The binder covers a patch of β-strands and their connecting loops on RIM1, a mitochondrial single-stranded DNA-binding protein from Candida viswanathii. The surface mixes aromatic, aliphatic and charged side chains, and the binder is a helical miniprotein of 89 residues.

Target sequence: MLRSFTRSFSATAARSDYARAQILGTVGRVDFRESPSGTRYVRYSIAVNRYNKEKEQDVAYWHSVMAFHGLERLEKALRPGALVHVDASINESEYTDSNGEKQYSTLLVQERLDILRFPKKQAEEASE

Starting binder sequence: GPESLVEEAEEFIESKSIEEAVRVLVRLLRQMRGADERIVVRNILLFMRIAARMGFDVEEYARRLKEKLREEGMDEFLEPVEEAYREAQ

Predicted structure:
């Protein structure tokens, strides 16, 4: 059955659609970088623990996030072990592999970050 | 194997010139032939916004991108590039 699903959006449909993620979890690696052009950015990971029935234990699921703004604040505050809530855009690519199967790849780009609990050794970790 | 979008974005950011940045996106688009047009437009827009943060002239980036796509016989991406450019304004 072909569903009569008409896009109610106008010529701006690409601007109206969005995909976003909200992630509450613990920060893992934090990697501040500067490109040859002087562009600063950070890549960090967030662990989300979920119960895994087959292993009968919590398992960490990792999400990689990139951020391009607010880096001075992030350099001061974003540390491994912090509890954070992130609001990120989901940017995906879709391609057909050599076997003819569709594959997807995802990039999370930070739009908002809230640090809810700092790690107890934040000052010490900043010196390492 | 095609690269993750994270790896493509990092390679793009590490580009030393507009020409390198164009080649990165053209490679990604070649892997996206046949993909949903809305996903294509959103990816081009993402990279145009990154280009702007890198200090590239987005108008020049878009122009060179279209030229390279024509050279590569990838004309199906010309309208998506123009749409993304209009949105990036």
């Amino acid at each position: 059955m072909l569903r009569s699903f008409t896009r109610s959006f106008s010529a701006t449909a690409a601007r109206s659609d969005y995909a976003r993620a909200q992630i509450l979890g613990t920060v893992g690696r934090v990697d501040f970088r500067e490109s040859p052009s002087g562009t600063r950015y950070v890549r960090y990971s967030i662990a989300v623990n979920r119960y895994n029935k087959e292993k009968e234990q919590d398992v960490a699921y990792w999400h990689s996030v990139m951020a391009f703004h607010g880096l001075e604040r992030l350099e001061k505050a974003l540390r491994p072990g912090a509890l954070v809530h992130v609001d990120a855009s989901i940017n995906e690519s879709e391609y057909t592999d050599s076997n003819g199967e569709k594959q997807y790849s995802t990039l999370l780009v930070q739009e908002r970050l809230d640090i809810l609990r700092f790690p107890k050794k934040q000052a010490e970790e900043a010196s390492e | 194997g095609p690269e993750s979008l994270v790896e493509e974005a990092e390679e793009f950011i590490e580009s030393k010139s507009i020409e390198e940045a164009v080649r990165v996106l053209v490679r990604l688009l070649r892997q996206m032939r046949g993909a949903d047009e809305r996903i294509v437009v959103r990816n081009i827009l993402l990279f145009m916004r990154i280009a702007a943060r890198m200090g590239f002239d987005v108008e020049e980036y878009a122009r060179r991108l279209k030229e390279k796509l024509r050279e590569e016989g990838m004309d199906e991406f010309l309208e998506p590039v123009e749409e993304a450019y209009r949105e990036a304004q």

Every structure and outcome here is computed, and none is measured. At the start, the binder's first helix lies across target R33, Y41, R43 and L107, while its third helix runs past target F68, N91 and E92. Each trial is compared with the parent sequence, the best design up to that point.

Trial 1 makes the substitution E10V, and predicted affinity decreases. Binder E10, in helix 1, forms salt bridges with target R33 and R43. With valine there, the complex cannot be modelled with confidence. A short, uncharged side chain cannot pair with arginine, which is the likely cost.

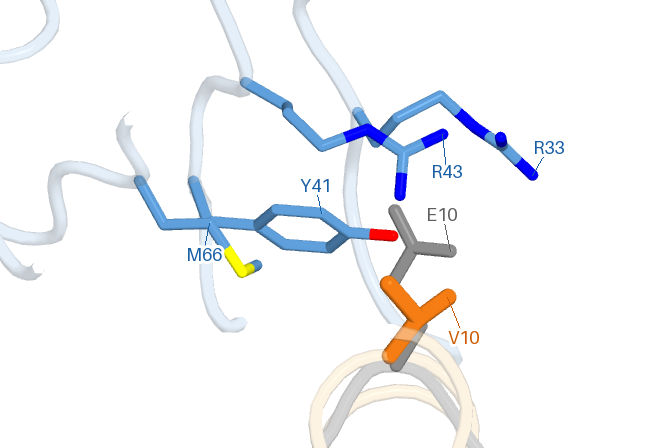
E10V near target R33, Y41, R43 and M66, with the old side chain in gray, the new one in orange and target residues in blue. Here and below, any dashes link polar atoms that lie close in one sampled model; a bond that most other predictions lack is treated as absent in the text.

With A9M/I13Y/D36Y in trial 2, the modelled interaction gets weaker. Binder I13 rests against target T39, Y41 and F68, whereas A9 only grazes target M66 and L107, and D36 only grazes target E94. The variant has no dependable placement. All the new side chains are larger, so crowding is plausible, but no single substitution can be blamed.

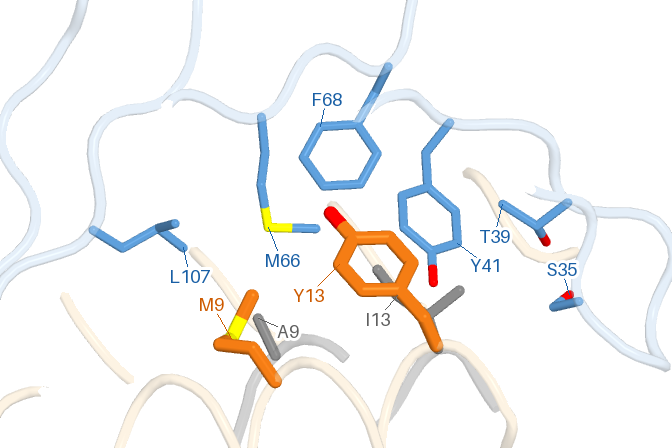
I13Y and A9M, overlaid on the parent's pose, near target Y41, M66 and F68.

Trial 3 introduces I50F, and predicted affinity increases greatly. Position 50, in helix 3, meets target F68 both before and after. An aromatic ring offers a broader face than isoleucine, and probably fits that phenylalanine better. Elsewhere, binder N43 gains contact with target S93, and binder R53 with target T39. I50F joins the parent sequence.

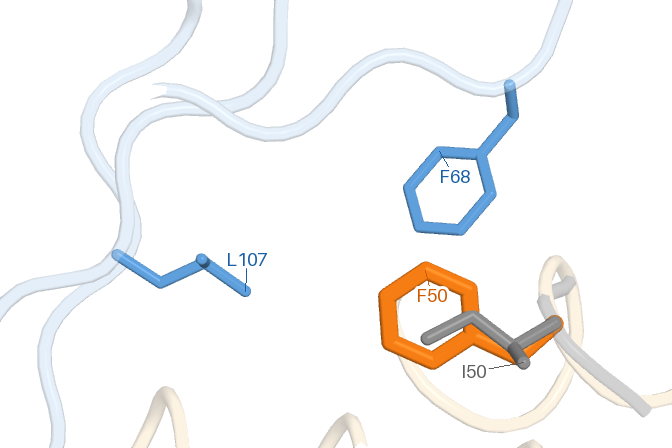
I50F beside target F68 and L107.

R49K/R53L/E87R, in trial 4, gives a better predicted binder. Binder R53 lies against target T39 and F68 and hydrogen-bonds to the F68 backbone. Leucine gives up the bond but keeps the packing, and a nonpolar side chain may suit this spot. Position 49 has no lasting target contact in either form, and the new R87 just brushes target S16. In helix 1, E10 picks up target M66 and E14 packs against target Y41. The credit cannot be divided, and all three substitutions are carried forward.

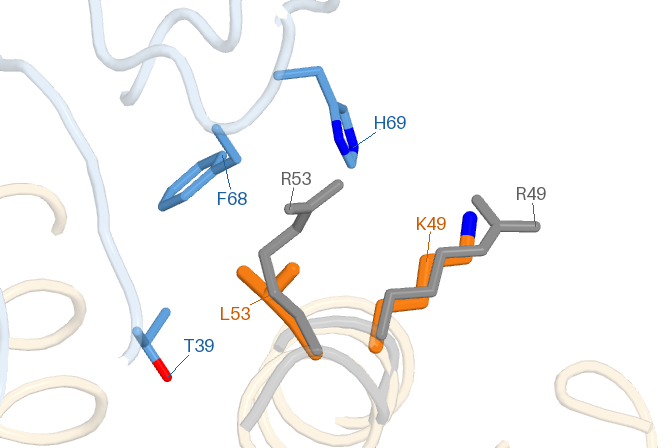
R53L and R49K with target T39, F68 and H69.

Trial 5 tests I13L/N43P/F50M, and predicted affinity is much lower. Binder L13 keeps target Y41 and F68 but loses T39. Proline at binder position 43 removes the hydrogen bond to the backbone of target E92 and the contact with S93, and it may also distort helix 3. M50 still meets target F68 but lacks the reach to L107 that F50 has in the parent. Binder P2 also loses target Y95. Any of these losses could contribute.

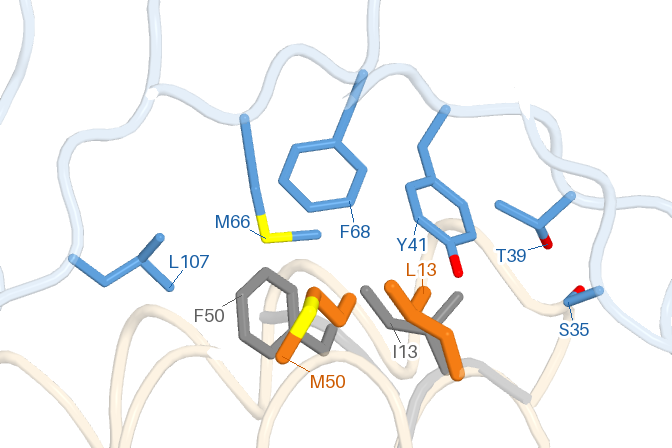
I13L and F50M among target T39, Y41, F68 and L107.

In trial 6, I13L/R38M/M54F makes the modelled interaction far weaker. L13 again loses target T39, along with its backbone hydrogen bond to target S35, though it gains M66. Binder M38 cannot make the salt bridge that R38 forms with target D17. F54 presses against target S35, T39, Y41 and F68, where methionine only skimmed the surface, while binder L53 loses T39. The ring may be displacing its neighbours, and its added contacts do not rescue the combination.

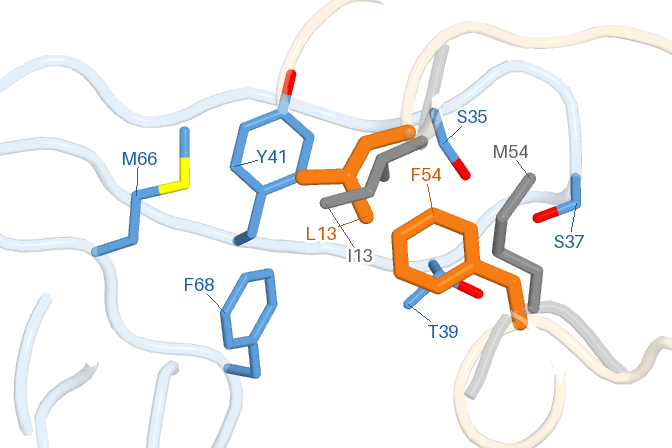
I13L and M54F with target S35, T39, Y41 and F68.

Q31F/A35H/L46H, in trial 7, is a much poorer predicted binder. In the parent, binder Q31 lightly touches target E94, Y95 and T96, loop residue A35 sits against target E94, and L46 lies on target N91. No reliable complex emerges for the variant. Rings may be too bulky along this strand, or the histidine replacing leucine too polar.

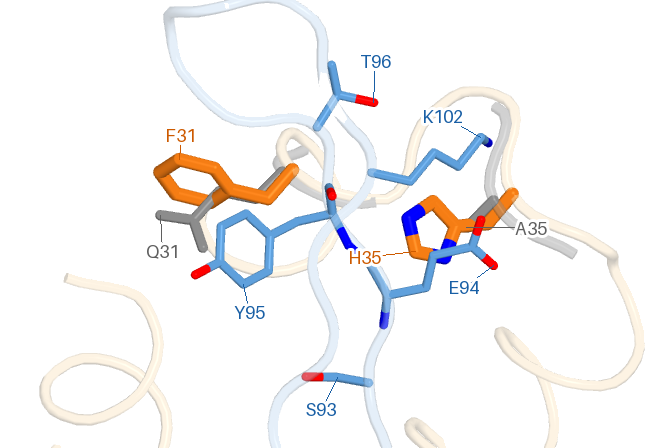
A35H and Q31F, overlaid on the parent's pose, near target E94, Y95 and T96.

Trial 8 combines I13E/I39K/R87Y, and predicted affinity falls steeply. Binder I13 normally contacts target Y41 and F68, I39 contacts target S93 and E94, and R87 is peripheral. The variant's position on the target is uncertain. Charged groups are costly to remove from water, so putting them in place of packed isoleucines is a reasonable suspect.

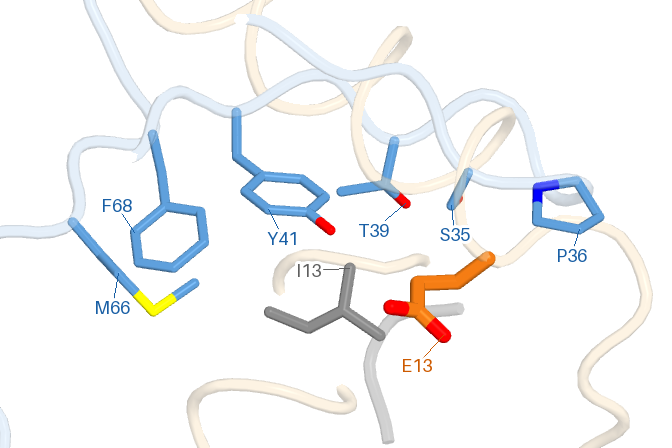
I13E, overlaid on the parent's pose, near target T39, Y41 and F68.

For E10V/N43D in trial 9, predicted affinity is far lower. Binder V10 keeps the contact with target M66 but loses the salt bridge to target R43. Binder D43 stays against target S93 but no longer bonds to the E92 backbone. This makes chemical sense: asparagine's amide can donate a hydrogen bond to a backbone carbonyl, and a charged aspartate cannot. The substitutions may share the blame.

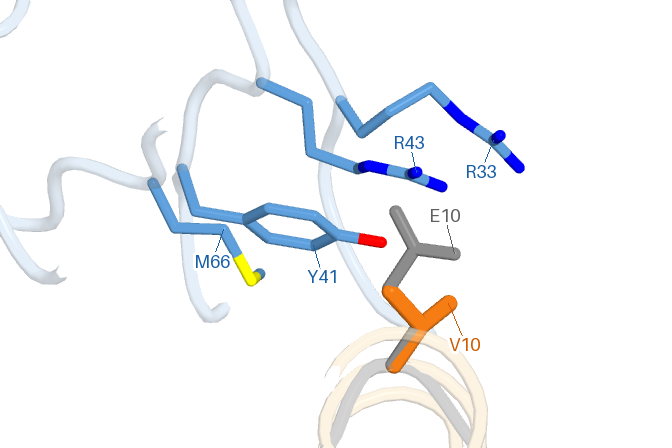
E10V with target R33, Y41, R43 and M66.

E10R stands alone in trial 10, and the modelled interaction gets much weaker. The glutamate that paired with target R43 becomes a positive side chain facing target arginines, and no convincing binding mode is found. Together with the valine results, this suggests that position 10 needs its negative charge.

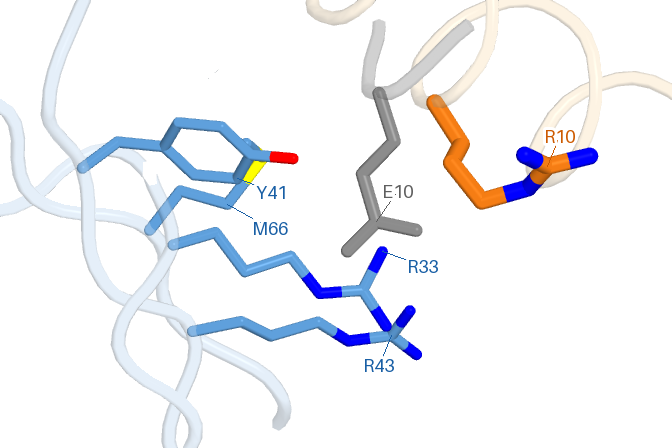
E10R, overlaid on the parent's pose, near target R33 and R43.

Trial 11 makes M32Q, and predicted affinity decreases. Binder M32, in helix 2, lies against target S93, while glutamine makes only glancing contact with S93 and E94. The side chains are similar in length, so the difference probably comes from exchanging a nonpolar end for an amide that finds no hydrogen-bond partner on the target.

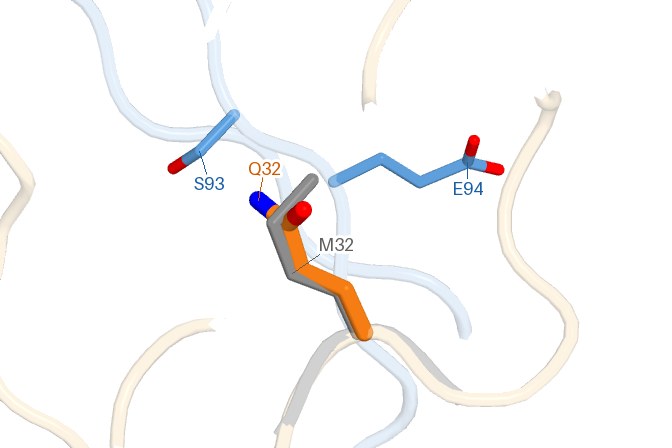
M32Q beside target S93 and E94.

V6T/K16I/N43F, in trial 12, yields a far poorer predicted binder. The parent's V6 contacts target R43 and L107, its K16 leans on target P36, and its N43 bonds to the backbone of target E92. The variant cannot be placed reliably. Phenylalanine cannot supply that hydrogen bond, but the other substitutions may matter too.

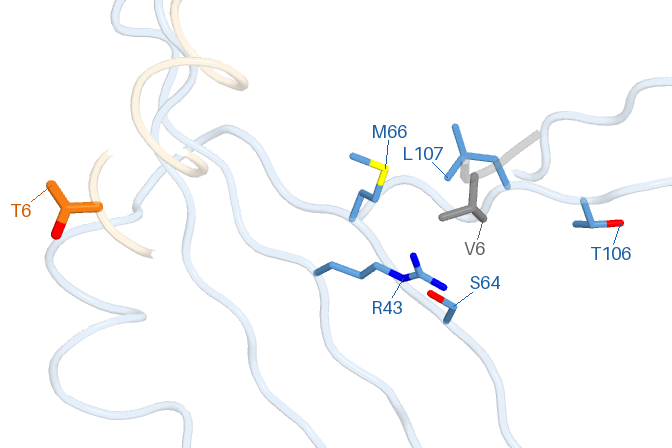
V6T, overlaid on the parent's pose, near target R43, S64 and L107.

With L5I/E14S/N43D in trial 13, predicted affinity drops sharply. Binder L5 spans target N91, E92, S93, S105 and L107. Isoleucine, which branches closer to the backbone, gains T106 but lets go of N91 and E92. Binder S14 loses the glutamate's hydrogen bond to target Y41 and scarcely reaches S35 and P36. D43 again lacks the bond to target E92. Binder E10 gains a hydrogen bond to Y41, which apparently does not compensate.

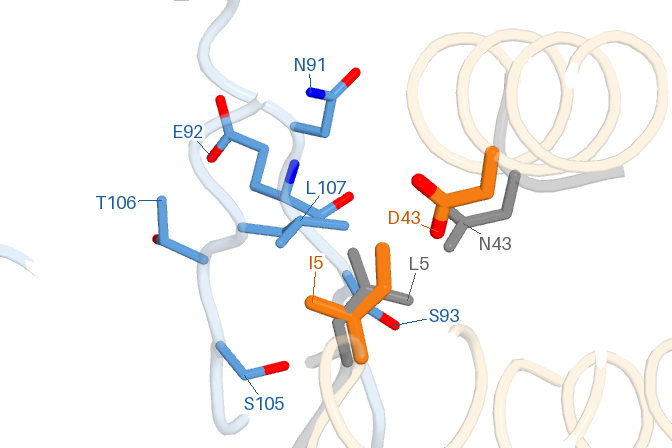
L5I and N43D with target N91, E92, S93, S105 and L107.

Trial 14 pairs P2A/E14I, and the modelled interaction is much weaker. Binder P2 rests on target Y95, and E14 lies along target S35, P36 and Y41, hydrogen-bonding to the tyrosine. The variant gives no trustworthy pose. Alanine offers the tyrosine ring less surface than proline, and isoleucine's side chain cannot hydrogen-bond, so either could be responsible.

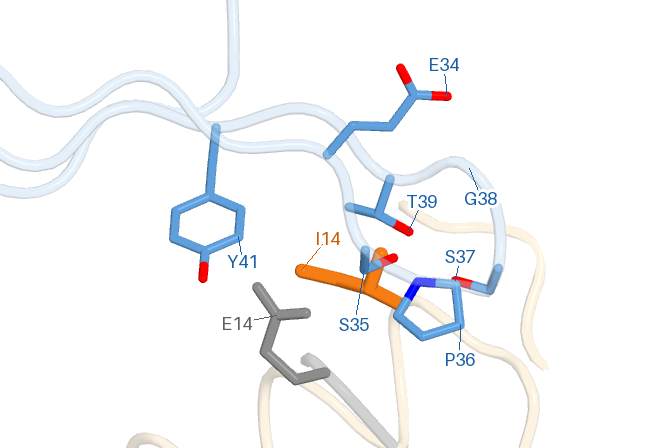
E14I, overlaid on the parent's pose, near target S35, P36 and Y41.

I13S/M32N/M54F, in trial 15, lowers predicted affinity greatly. Smaller polar residues replace binder I13, on target Y41 and F68, and binder M32, on target S93, while position 54 gains a ring near target T39. How this variant sits is unresolved. Lost nonpolar packing would fit the earlier M32Q result, though its share here is unknown.

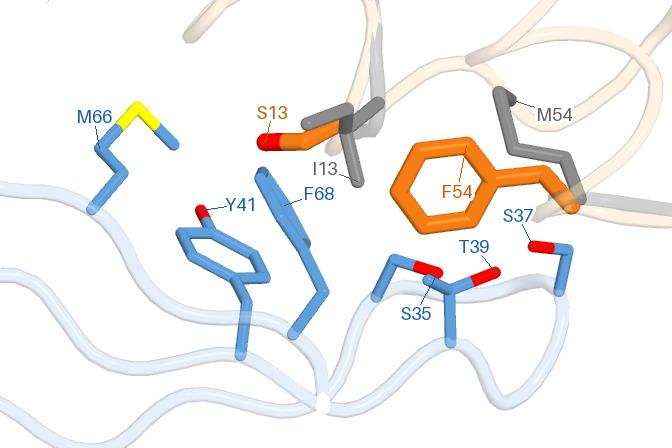
I13S and M54F, overlaid on the parent's pose, near target T39, Y41 and F68.

Trial 16 tests M54Q, and predicted affinity is lower. Methionine and glutamine both make only faint contact with target S37 and T39, so the direct contacts do not explain the result. Binder I13 does lose target T39, which hints that M54 helps position its neighbours.

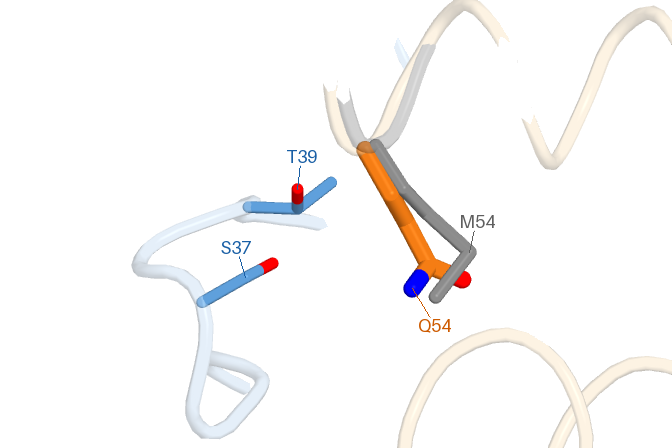
M54Q beside target S37 and T39.

With V6E/A88F in trial 17, the modelled interaction gets stronger. Binder E6 keeps valine's contacts with target R43 and L107, reaches M66, and adds a salt bridge to R43 and a hydrogen bond to S64. Glutamate seems well suited here, with a stem that can pack and a charged tip that can pair. Binder E10 trades target M66 for a hydrogen bond to Y41, while binder D36 loses a backbone bond to target E94 and I39 loses target S93. Position 88 has no persistent target contact before or after, so V6E is the likelier cause, although it is not tested alone. Both substitutions enter the parent sequence.

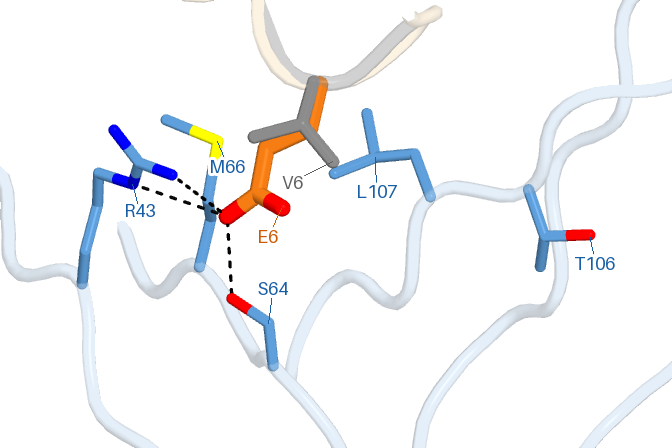
V6E with target R43, S64, M66 and L107.

L5Y, in trial 18, is a much poorer predicted binder. Tyrosine keeps all of leucine's contacts, including the backbone hydrogen bond to target S105, and adds T106. Binder D36 regains its bond to target E94, but binder M32 loses target S93. These changes do not readily explain so large a drop, though the ring may fit this site less well than leucine.

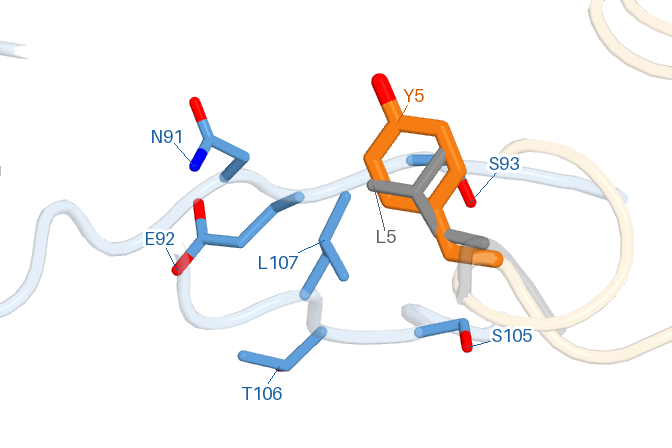
L5Y with target N91, E92, S93, S105, T106 and L107.

The best design overall comes from trial 17 and carries V6E/R49K/I50F/R53L/E87R/A88F. Its interface is modelled with confidence, and its predicted affinity is far higher than that of the starting design.

Final binder sequence: GPESLEEEAEEFIESKSIEEAVRVLVRLLRQMRGADERIVVRNILLFMKFAALMGFDVEEYARRLKEKLREEGMDEFLEPVEEAYRRFQ

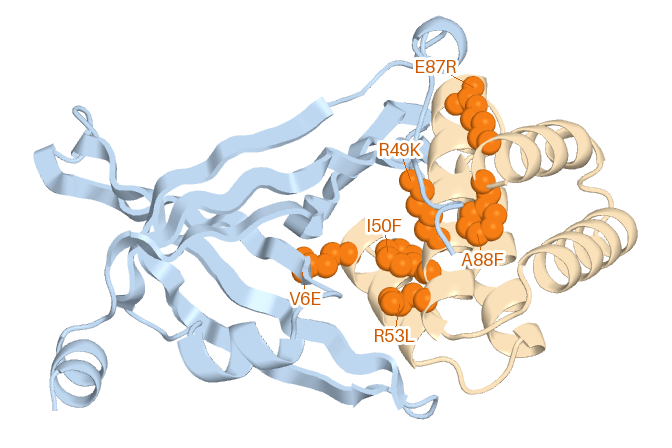
The final complex, with the target in pale blue, the binder in pale orange and the side chains that differ from the start as orange spheres.

The predictions favor a binder that meets the target's arginines with acidic residues and its F68 with nonpolar ones. The clearest evidence, from single substitutions, supports glutamate at binder position 10 facing target R33 and R43, phenylalanine at 50 against target F68, leucine at 5 between target N91 and L107, and methionine at 32 and 54. Combined substitutions give less certain support for glutamate at 6 beside target R43 and S64, isoleucine at 13 and leucine at 53 around target T39 and F68, glutamate at 14 bonding to target Y41, and asparagine at 43 bonding to the backbone of target E92.

The predictions disfavor removing or reversing the charge at binder position 10, putting glutamine at 32 or 54, and putting tyrosine at 5. Every combination that replaces binder I13, E14 or N43 also has lower predicted affinity, so these are best kept. Extra bulk should be judged site by site, since an aromatic ring raises predicted affinity at position 50 and lowers it at position 5.